# Substitutions in a nanobody against a DUF1127 protein

The target was a DUF1127 domain-containing protein from Rhodobacterales. The site comprised helical segments rich in acidic residues and a short connecting loop, and the binder was a 117-residue nanobody (VHH).

Target sequence: MAHYTDISRTAGTGLISVVRNMVEGIRLSFARQRAFTTTYNQLDALSDHELADIGLSRGDILDIARETAARI

Starting binder: QVQLVESGGGLVQAGDSLRLSCAASGRTFEDLHMGWFRQAPGKERERVASINRSGDSTDYADSVKGRFTISRDNAKRTLYLQMNTLKPEDTAVYYCAALDFDLNSYWGQGTQVTVSS

Structure prediction before any mutation:
């Protein structure tokens, strides 16, 4: 069973990859939440006039913050 | 950088329909949050409608809900505004607007829509 050793080594590498992917998923989730909050707060602090000057209304802020976060 | 060119404006009678188009040139149409604004003489510019990057979320000013429909065709790099049941109050210069992910804004030159009673 020469390939059993290779299969075991491949399975062990696969488990390391699963753990790494889980850690990366957690880190990405935090980065997305930070990006959402930062973008939302920056836009919410603008007046209605300032928002209109950049092509937005106050009703657009949530979509922009969500889309910015999702790009990460 | 993005360049926006509106078309489709004109003079129509109350109750008529018009469709405005906004052609975008540049490399990032799919990355743009887009909308239509309008400005009547002596008034501040107001948002008419907006659409997110994927086209699955739209928002409208109360004054146009049920009459106007915003849409986008990412393959044709074009934003649309279908305006039905036009009223004299809809008379304005209509502007296409876009915002990229870095919050840079882009505006078209505007197209005049005039609705006579």
């Amino acid at each position: 069973m020469a390939h059993y050793t290779d299969i075991s080594r491949t399975a062990g590498t696969g488990l390391i990859s699963v753990v790494r992917n889980m850690v990366e998923g957690i880190r990405l989730s935090f980065a997305r939440q930070r990006a959402f909050t930062t973008t939302y707060n920056q836009l919410d602090a603008l007046s209605d006039h300032e928002l209109a000057d950049i092509g937005l209304s106050r009703g657009d802020i949530l979509d922009i913050a969500r889309e910015t976060a999702a790009r990460i | 950088q993005v360049q926006l060119v509106e078309s489709g404006g004109g003079l129509v009678q109350a109750g008529d329909s018009l469709r405005l188009s906004c052609a975008a040139s540049g490399r990032t149409f799919e990355d743009l949050h887009m909308g239509w604004f309008r400005q009547a003489p002596g008034k501040e510019r107001e948002r008419v409608a907006s659409i997110n990057r994927s086209g699955d979320s739209t928002d409208y000013a109360d004054s146009v809900k049920g009459r106007f429909t915003i849409s986008r065709d990412n393959a044709k790099r074009t934003l649309y505004l279908q305006m039905n049941t036009l009223k004299p109050e809809d008379t304005a210069v209509y502007y296409c607007a876009a915002l990229d992910f870095d919050l840079n804004s882009y505006w078209g030159q505007g197209t005049q829509v005039t609705v006579s009673s």

All structures and binding outcomes reported here were computed rather than measured. Numbering is sequential along each chain and follows no antibody scheme. Target residues are identified as such, and all others belong to the binder. Each design was built on and compared with the reference, the best design up to that point.

## Leu32Phe + Phe101Trp

Leu32 in CDR1 had no stable contact, while Phe101 in CDR3 lay against target Glu67, Thr68 and Arg71. Relative to the starting binder, the predicted outcome was a gain, and this design became the reference. Phe32 also lacked a stable contact, and Trp101 rested on target Glu67 and Arg71. The larger indole may have covered these long side chains better, although an indirect effect of Phe32 could not be excluded.

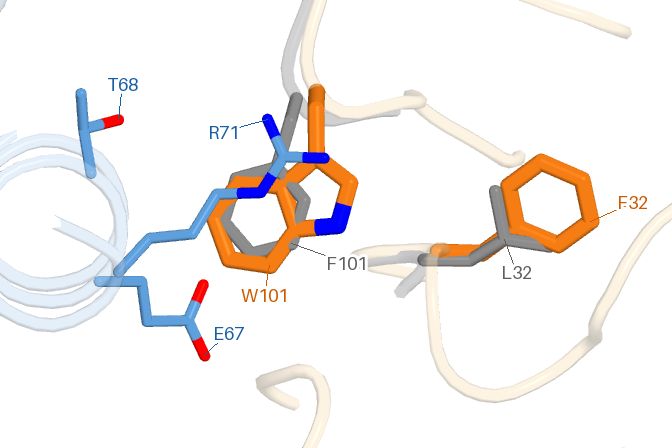
Phe101Trp and Leu32Phe, with old side chains in gray, new ones in orange, and target Glu67, Thr68 and Arg71 in blue. These views use one predicted model apiece and draw its polar contacts as dashes; the description keeps to bonds found in a majority of the models.

## Ser54Lys + Ser105Asn

Ser54 in CDR2 grazed target Glu67, and Ser105 in CDR3 sat against target Ile54. According to the prediction, the variant bound far worse than the reference. No reliable binding geometry emerged. A larger polar amide may have suited the nonpolar isoleucine poorly, but the two substitutions were not separated.

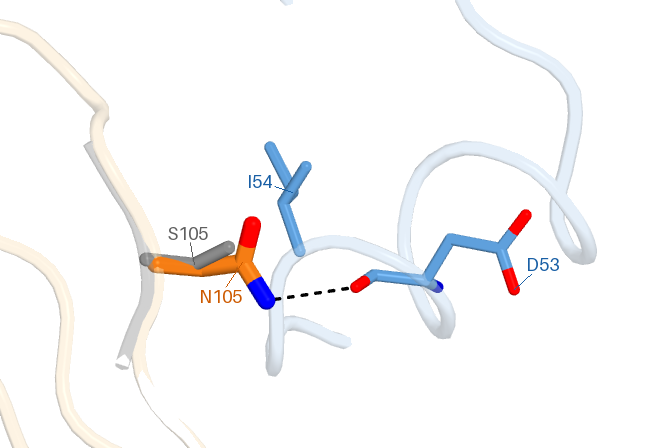
Ser105Asn beside target Asp53 and Ile54.

## Ser105Gly

This substitution removed the serine side chain that touched target Ile54. It weakened modelled binding and was not retained. Gly105 made only marginal contact with the isoleucine, suggesting a cost from lost packing or greater CDR3 flexibility in this background.

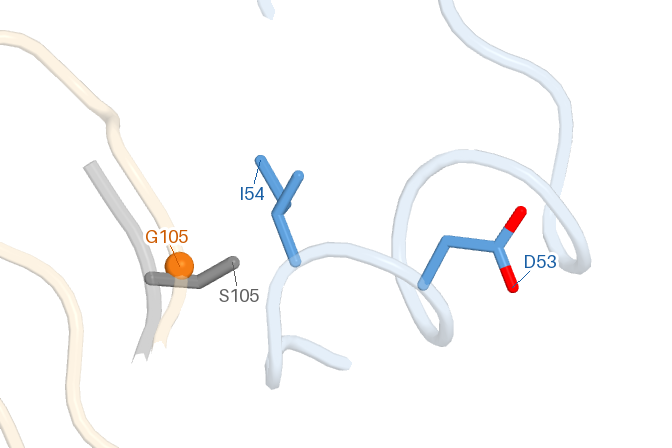
Ser105Gly with target Asp53 and Ile54.

## Arg53Ser + Trp101Ser

Arg53 in CDR2 held target Glu67 through a salt bridge, a backbone hydrogen bond and packing, while Trp101 covered target Glu67 and Arg71. The variant lost much of its predicted affinity and could not be placed with confidence. Two short serines presumably replaced neither the positive charge nor the broad aromatic surface.

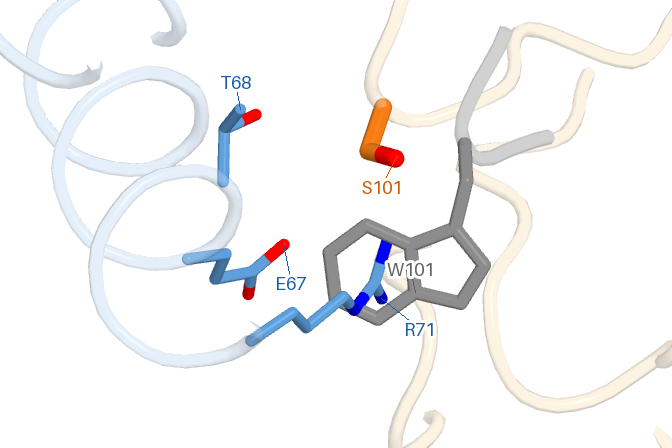
Trp101Ser near target Glu67, Thr68 and Arg71.

## His33Val

His33 in CDR1 nestled against target Leu56, Asp60 and Ile64. With valine introduced, computed binding was severely impaired, and the complex was poorly defined. Although valine is hydrophobic, its short, branched side chain probably could not span the surface that the ring had covered.

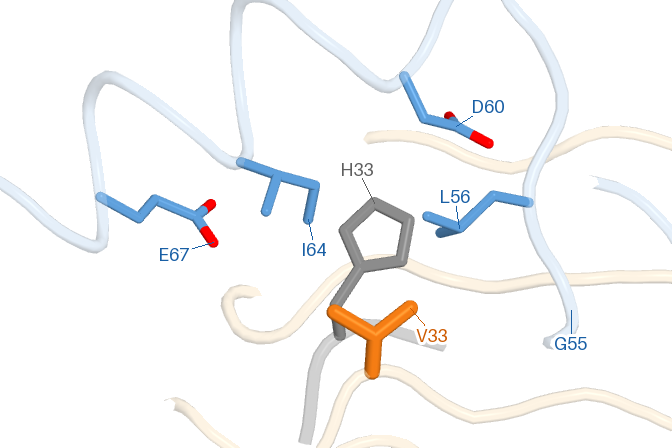
His33Val facing target Leu56, Asp60 and Ile64.

## Ser50Asn + Ser57Tyr

In CDR2, Ser50 hydrogen-bonded to target Asp60 and Ser57 to target Asp63. Placed in the reference, the pair shifted predicted binding sharply for the worse, leaving no dependable contacts to inspect. Small hydroxyl side chains suit carboxylates at close range, and either larger residue might have disturbed that spacing.

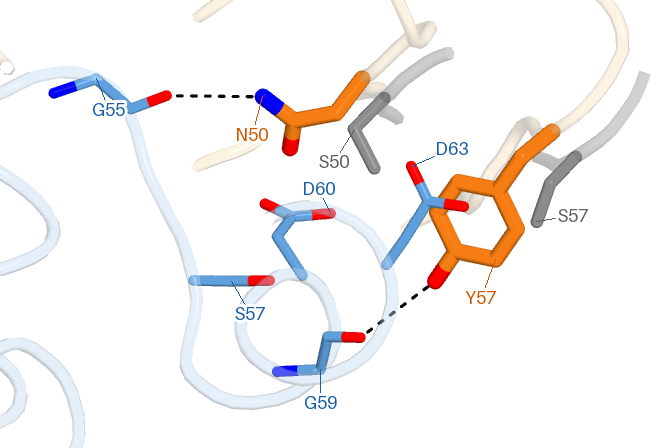
Ser50Asn and Ser57Tyr near target Gly59, Asp60 and Asp63.

## His33Tyr + Ser57Tyr

His33 contacted target Leu56, Asp60 and Ile64, and Ser57 hydrogen-bonded to target Asp63. Against the reference, the modelled outcome was a loss.

Tyr33 preserved the histidine's packing and added a hydrogen bond to target Asp63. Tyr57 leaned on that aspartate and bonded to the backbone of target Gly59. Elsewhere, Asn52 gained a hydrogen bond to target Glu67, and framework Trp107 gained packing against target Asp53. These contacts did not explain the loss. They did show that Tyr57 could be accommodated, hinting that Asn50 had been the greater problem in the preceding design.

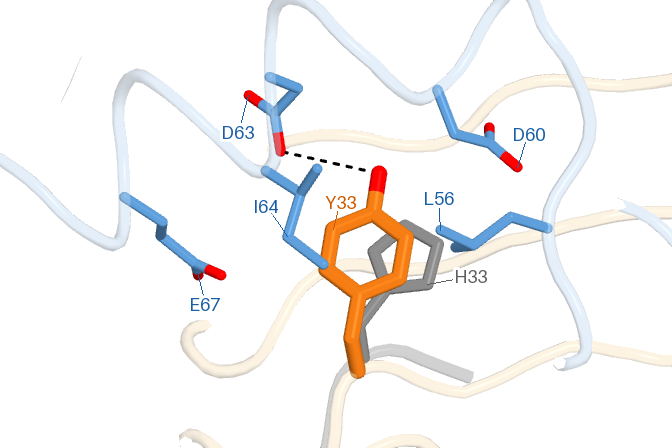
His33Tyr among target Leu56, Asp60, Asp63 and Ile64.

## Ser57His + Leu99Lys

Ser57 bonded to target Asp63, while Leu99 in CDR3 lay against target Ile54 and Leu56. The variant was predicted to bind far worse than the reference, and its orientation was uncertain. Burying a lysine charge against two aliphatic side chains was a plausible cause, though His57 may have contributed.

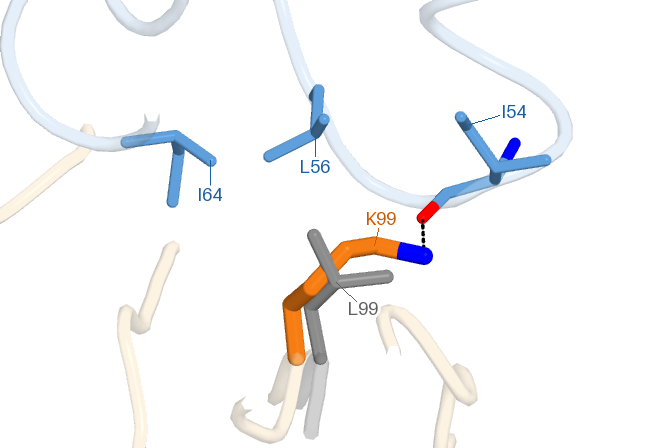
Leu99Lys with target Ile54, Leu56 and Ile64.

## Ser105Phe

Phenylalanine replaced the small CDR3 residue next to target Ile54. This made the binder much weaker in the prediction, with no credible bound arrangement. Despite its hydrophobic neighbor, the position probably lacked room for a ring, consistent with the earlier Asn105 design.

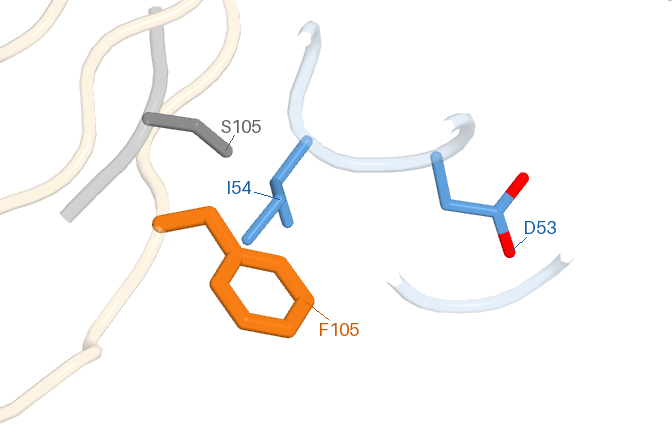
Ser105Phe next to target Asp53 and Ile54.

## Arg53Trp + Ser54Ala

Arg53 formed a salt bridge with target Glu67, which Ser54 touched only lightly. The variant suffered a large drop in expected affinity, and its contacts could not be assigned. Loss of the charge pair seemed the likelier cause, since tryptophan offers bulk but no charge, although Ala54 was not tested alone.

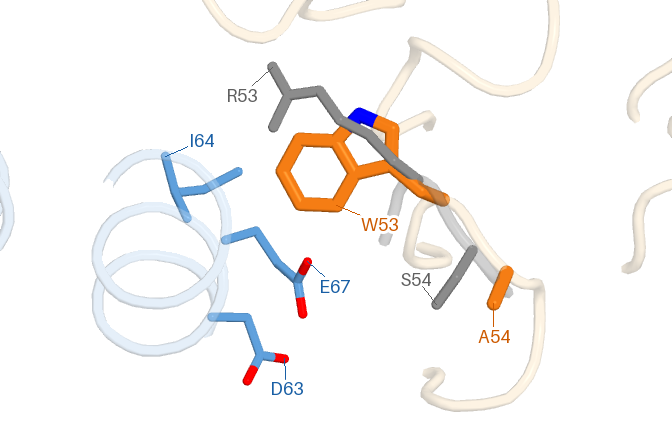
Arg53Trp and Ser54Ala near target Asp63, Ile64 and Glu67.

## Ser50Arg + Trp101Gln

Ser50 bonded to target Asp60, and Trp101 rested on target Glu67 and Arg71. When both were replaced, the computed verdict was strong impairment, without a trustworthy complex. Arginine complements aspartate in charge but may have been too long here, and glutamine lacks the flat face of an indole. Either could have accounted for the result.

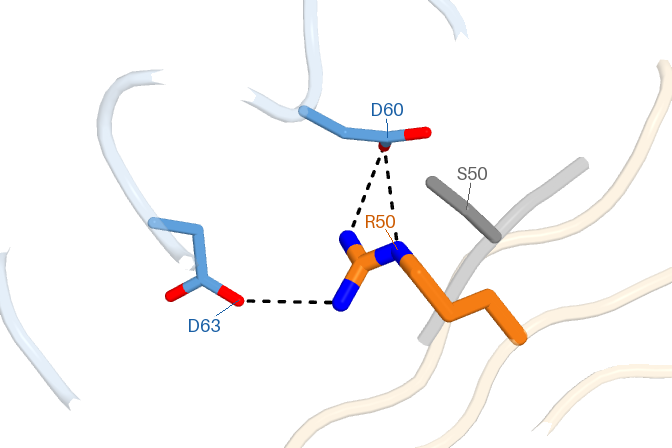
Ser50Arg with target Asp60 and Asp63.

## His33Gly + Ser105Phe

His33 spanned target Leu56, Asp60 and Ile64, and Ser105 adjoined target Ile54. Together, the substitutions moved predicted binding far below that of the reference, and the binder could not be positioned reliably. Phe105 alone had already caused a large loss, so any added cost of removing the histidine ring was unresolved.

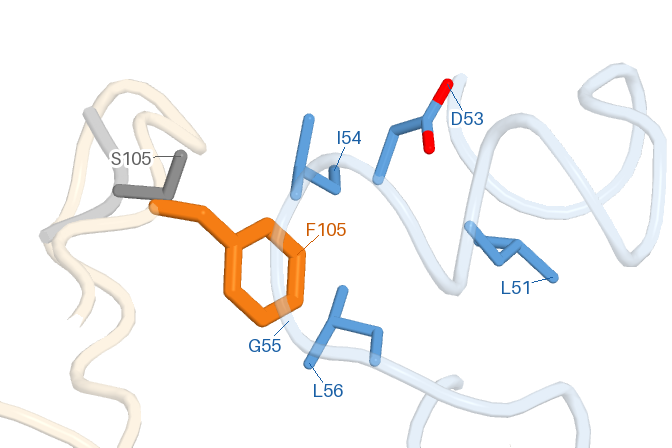
Ser105Phe, overlaid on the earlier design's pose, near target Asp53, Ile54 and Leu56.

## Leu99Val + Ser105Gly

Both CDR3 residues touched target Ile54, and Leu99 also reached target Leu56. The predicted outcome was a gain over the reference, and both substitutions were carried forward.

Val99 packed against target Gly55 and Leu56, Gly105 only brushed target Ile54, and Leu103 newly contacted target Leu43. Because Ser105Gly alone had been unfavorable in the same reference, Val99 made the difference when glycine was present. The two smaller residues may have let CDR3 settle differently against the target. Whether valine would have helped alongside Ser105 was not tested.

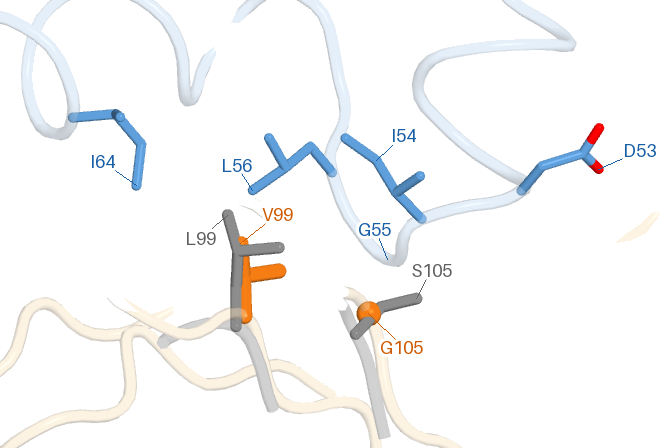
Leu99Val and Ser105Gly beside target Ile54, Gly55 and Leu56.

## Arg53Pro

Arg53 engaged target Glu67 through charge, packing and a backbone hydrogen bond. In the model, the proline variant bound far worse than the new reference and had no well-defined placement. Proline lacks both a positive charge and a backbone NH, and it restricts loop geometry, so it probably disrupted several interactions at once.

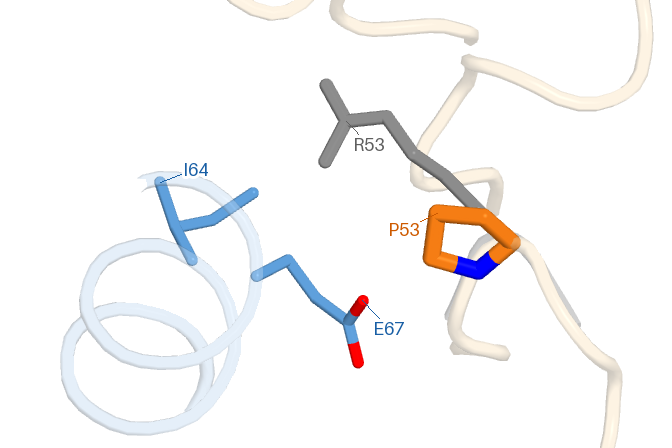
Arg53Pro with target Ile64 and Glu67.

## Asp59Asn + Trp101Asn

Asp59 in CDR2 sat near the like-charged target Asp60, while Trp101 lay across target Glu67 and Arg71. The substitutions greatly weakened predicted binding and left the interface uncertain. Neutralizing Asp59 should have eased repulsion, which pointed to the missing indole as the likelier cause, although neither change was isolated.

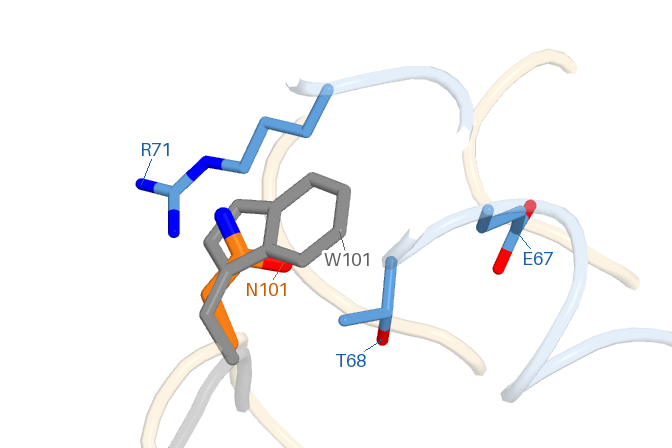
Trp101Asn, superposed on the earlier design's pose, with target Glu67, Thr68 and Arg71.

## Ser50His + Asn52Asp

In CDR2, Ser50 bonded to target Asp60 and Asn52 lay against target Glu67. The variant lost substantial computed affinity and yielded no convincing complex. Histidine may have crowded the serine's position, and Asp52 would have brought a negative charge close to the glutamate.

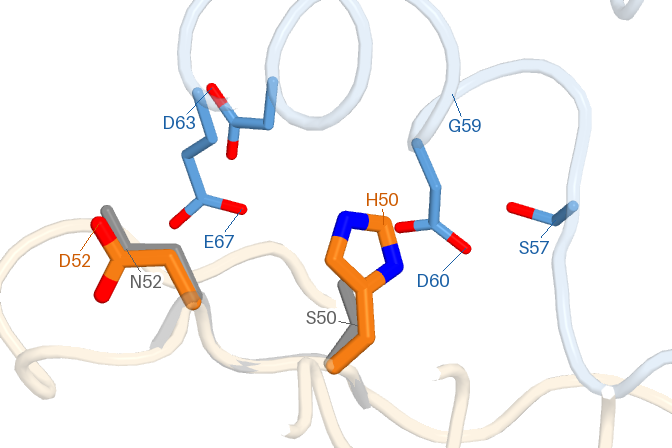
Ser50His and Asn52Asp, overlaid on the earlier design's pose, near target Asp60, Asp63 and Glu67.

## Ser50Phe

Here Ser50, the hydrogen-bond partner of target Asp60, was replaced alone. With phenylalanine introduced, the prediction was severe impairment, and no binding mode could be established. The ring removed the hydroxyl and added bulk. Tight space was an explanation that also fitted the asparagine, arginine and histidine designs.

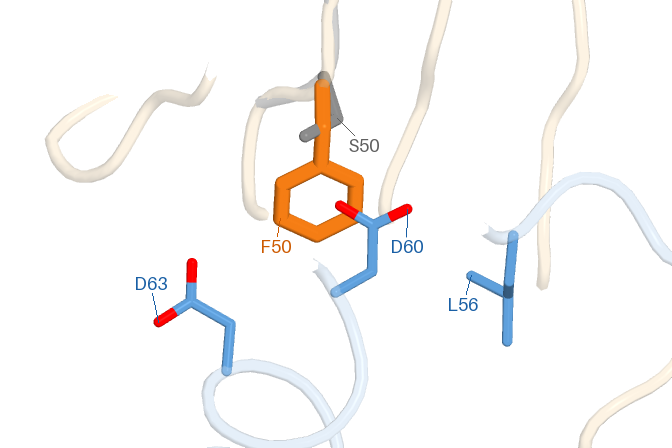
Ser50Phe, laid onto the earlier design's pose, with target Leu56, Asp60 and Asp63.

## Asp59His

Asp59 held its negative charge close to target Asp60. Placed in the reference, histidine shifted predicted binding favorably and was retained. His59 formed a hydrogen bond to target Asp63, while framework Arg47 lost its hydrogen bond to target Ser57. Relief of repulsion and the new bond probably outweighed that loss.

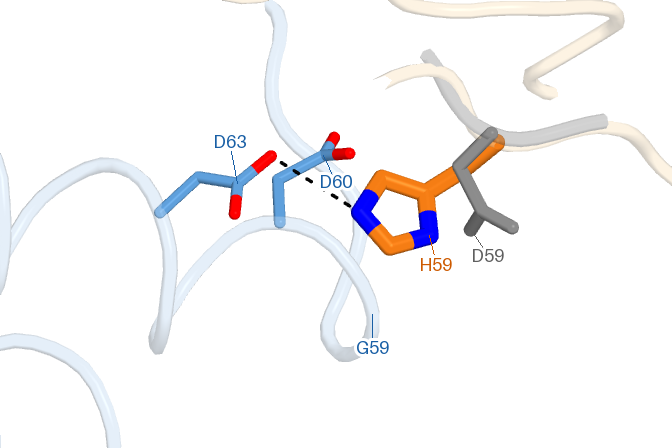
Asp59His near target Gly59, Asp60 and Asp63.

## The final design

The best design overall carried Leu32Phe + Asp59His + Leu99Val + Phe101Trp + Ser105Gly. Its predicted binding was far better than that of the starting binder, and its interface was modelled with moderate confidence.

Final binder: QVQLVESGGGLVQAGDSLRLSCAASGRTFEDFHMGWFRQAPGKERERVASINRSGDSTHYADSVKGRFTISRDNAKRTLYLQMNTLKPEDTAVYYCAAVDWDLNGYWGQGTQVTVSS

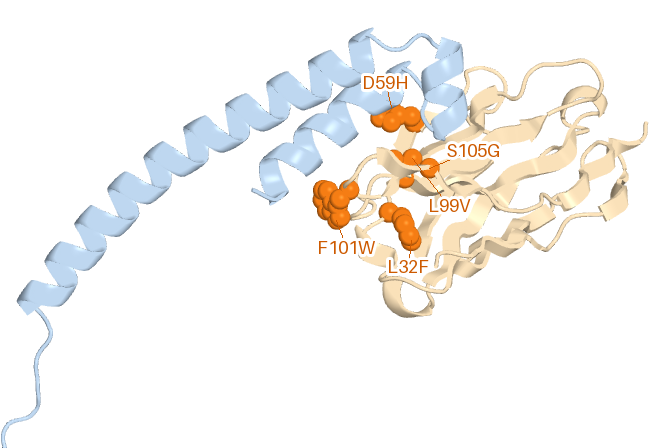
The final complex, with the target in pale blue, the binder in pale orange, and side chains that differ from the start as orange spheres.

## What the target asked of a binder

Along the target's acidic helical face, the predictions favored hydrogen-bond donors and well-placed positive charge. Arg47 and Ser50 engaged target Asp60, Ser57 and His59 bonded to target Asp63, and Asn52 and Arg53 held target Glu67. Rings supplied broad packing, with His33 against target Leu56, Asp60 and Ile64, and Trp101 across target Glu67 and Arg71.

Around the target's loop, the predictions favored a compact hydrophobic Val99 paired with Gly105, a combination in which Leu103 reached target Leu43. Framework aromatics completed this surface, although they were never varied: Phe37 covered target Ala52, Gly55 and Leu56, and Trp107 touched target Gly55 and bonded to the backbone of target Asp53.

The predictions disfavored enlarging Ser50, placing bulk at position 105, using Gly105 without Val99, shortening His33, and keeping a negative charge at position 59. Every design that replaced Arg53 or Trp101, or put a charge at position 52 or 99, was also predicted to bind far worse, though mostly in paired substitutions. Overall, the models favored side chains that matched both the local charge and the available space, and extra contacts alone did not ensure a gain.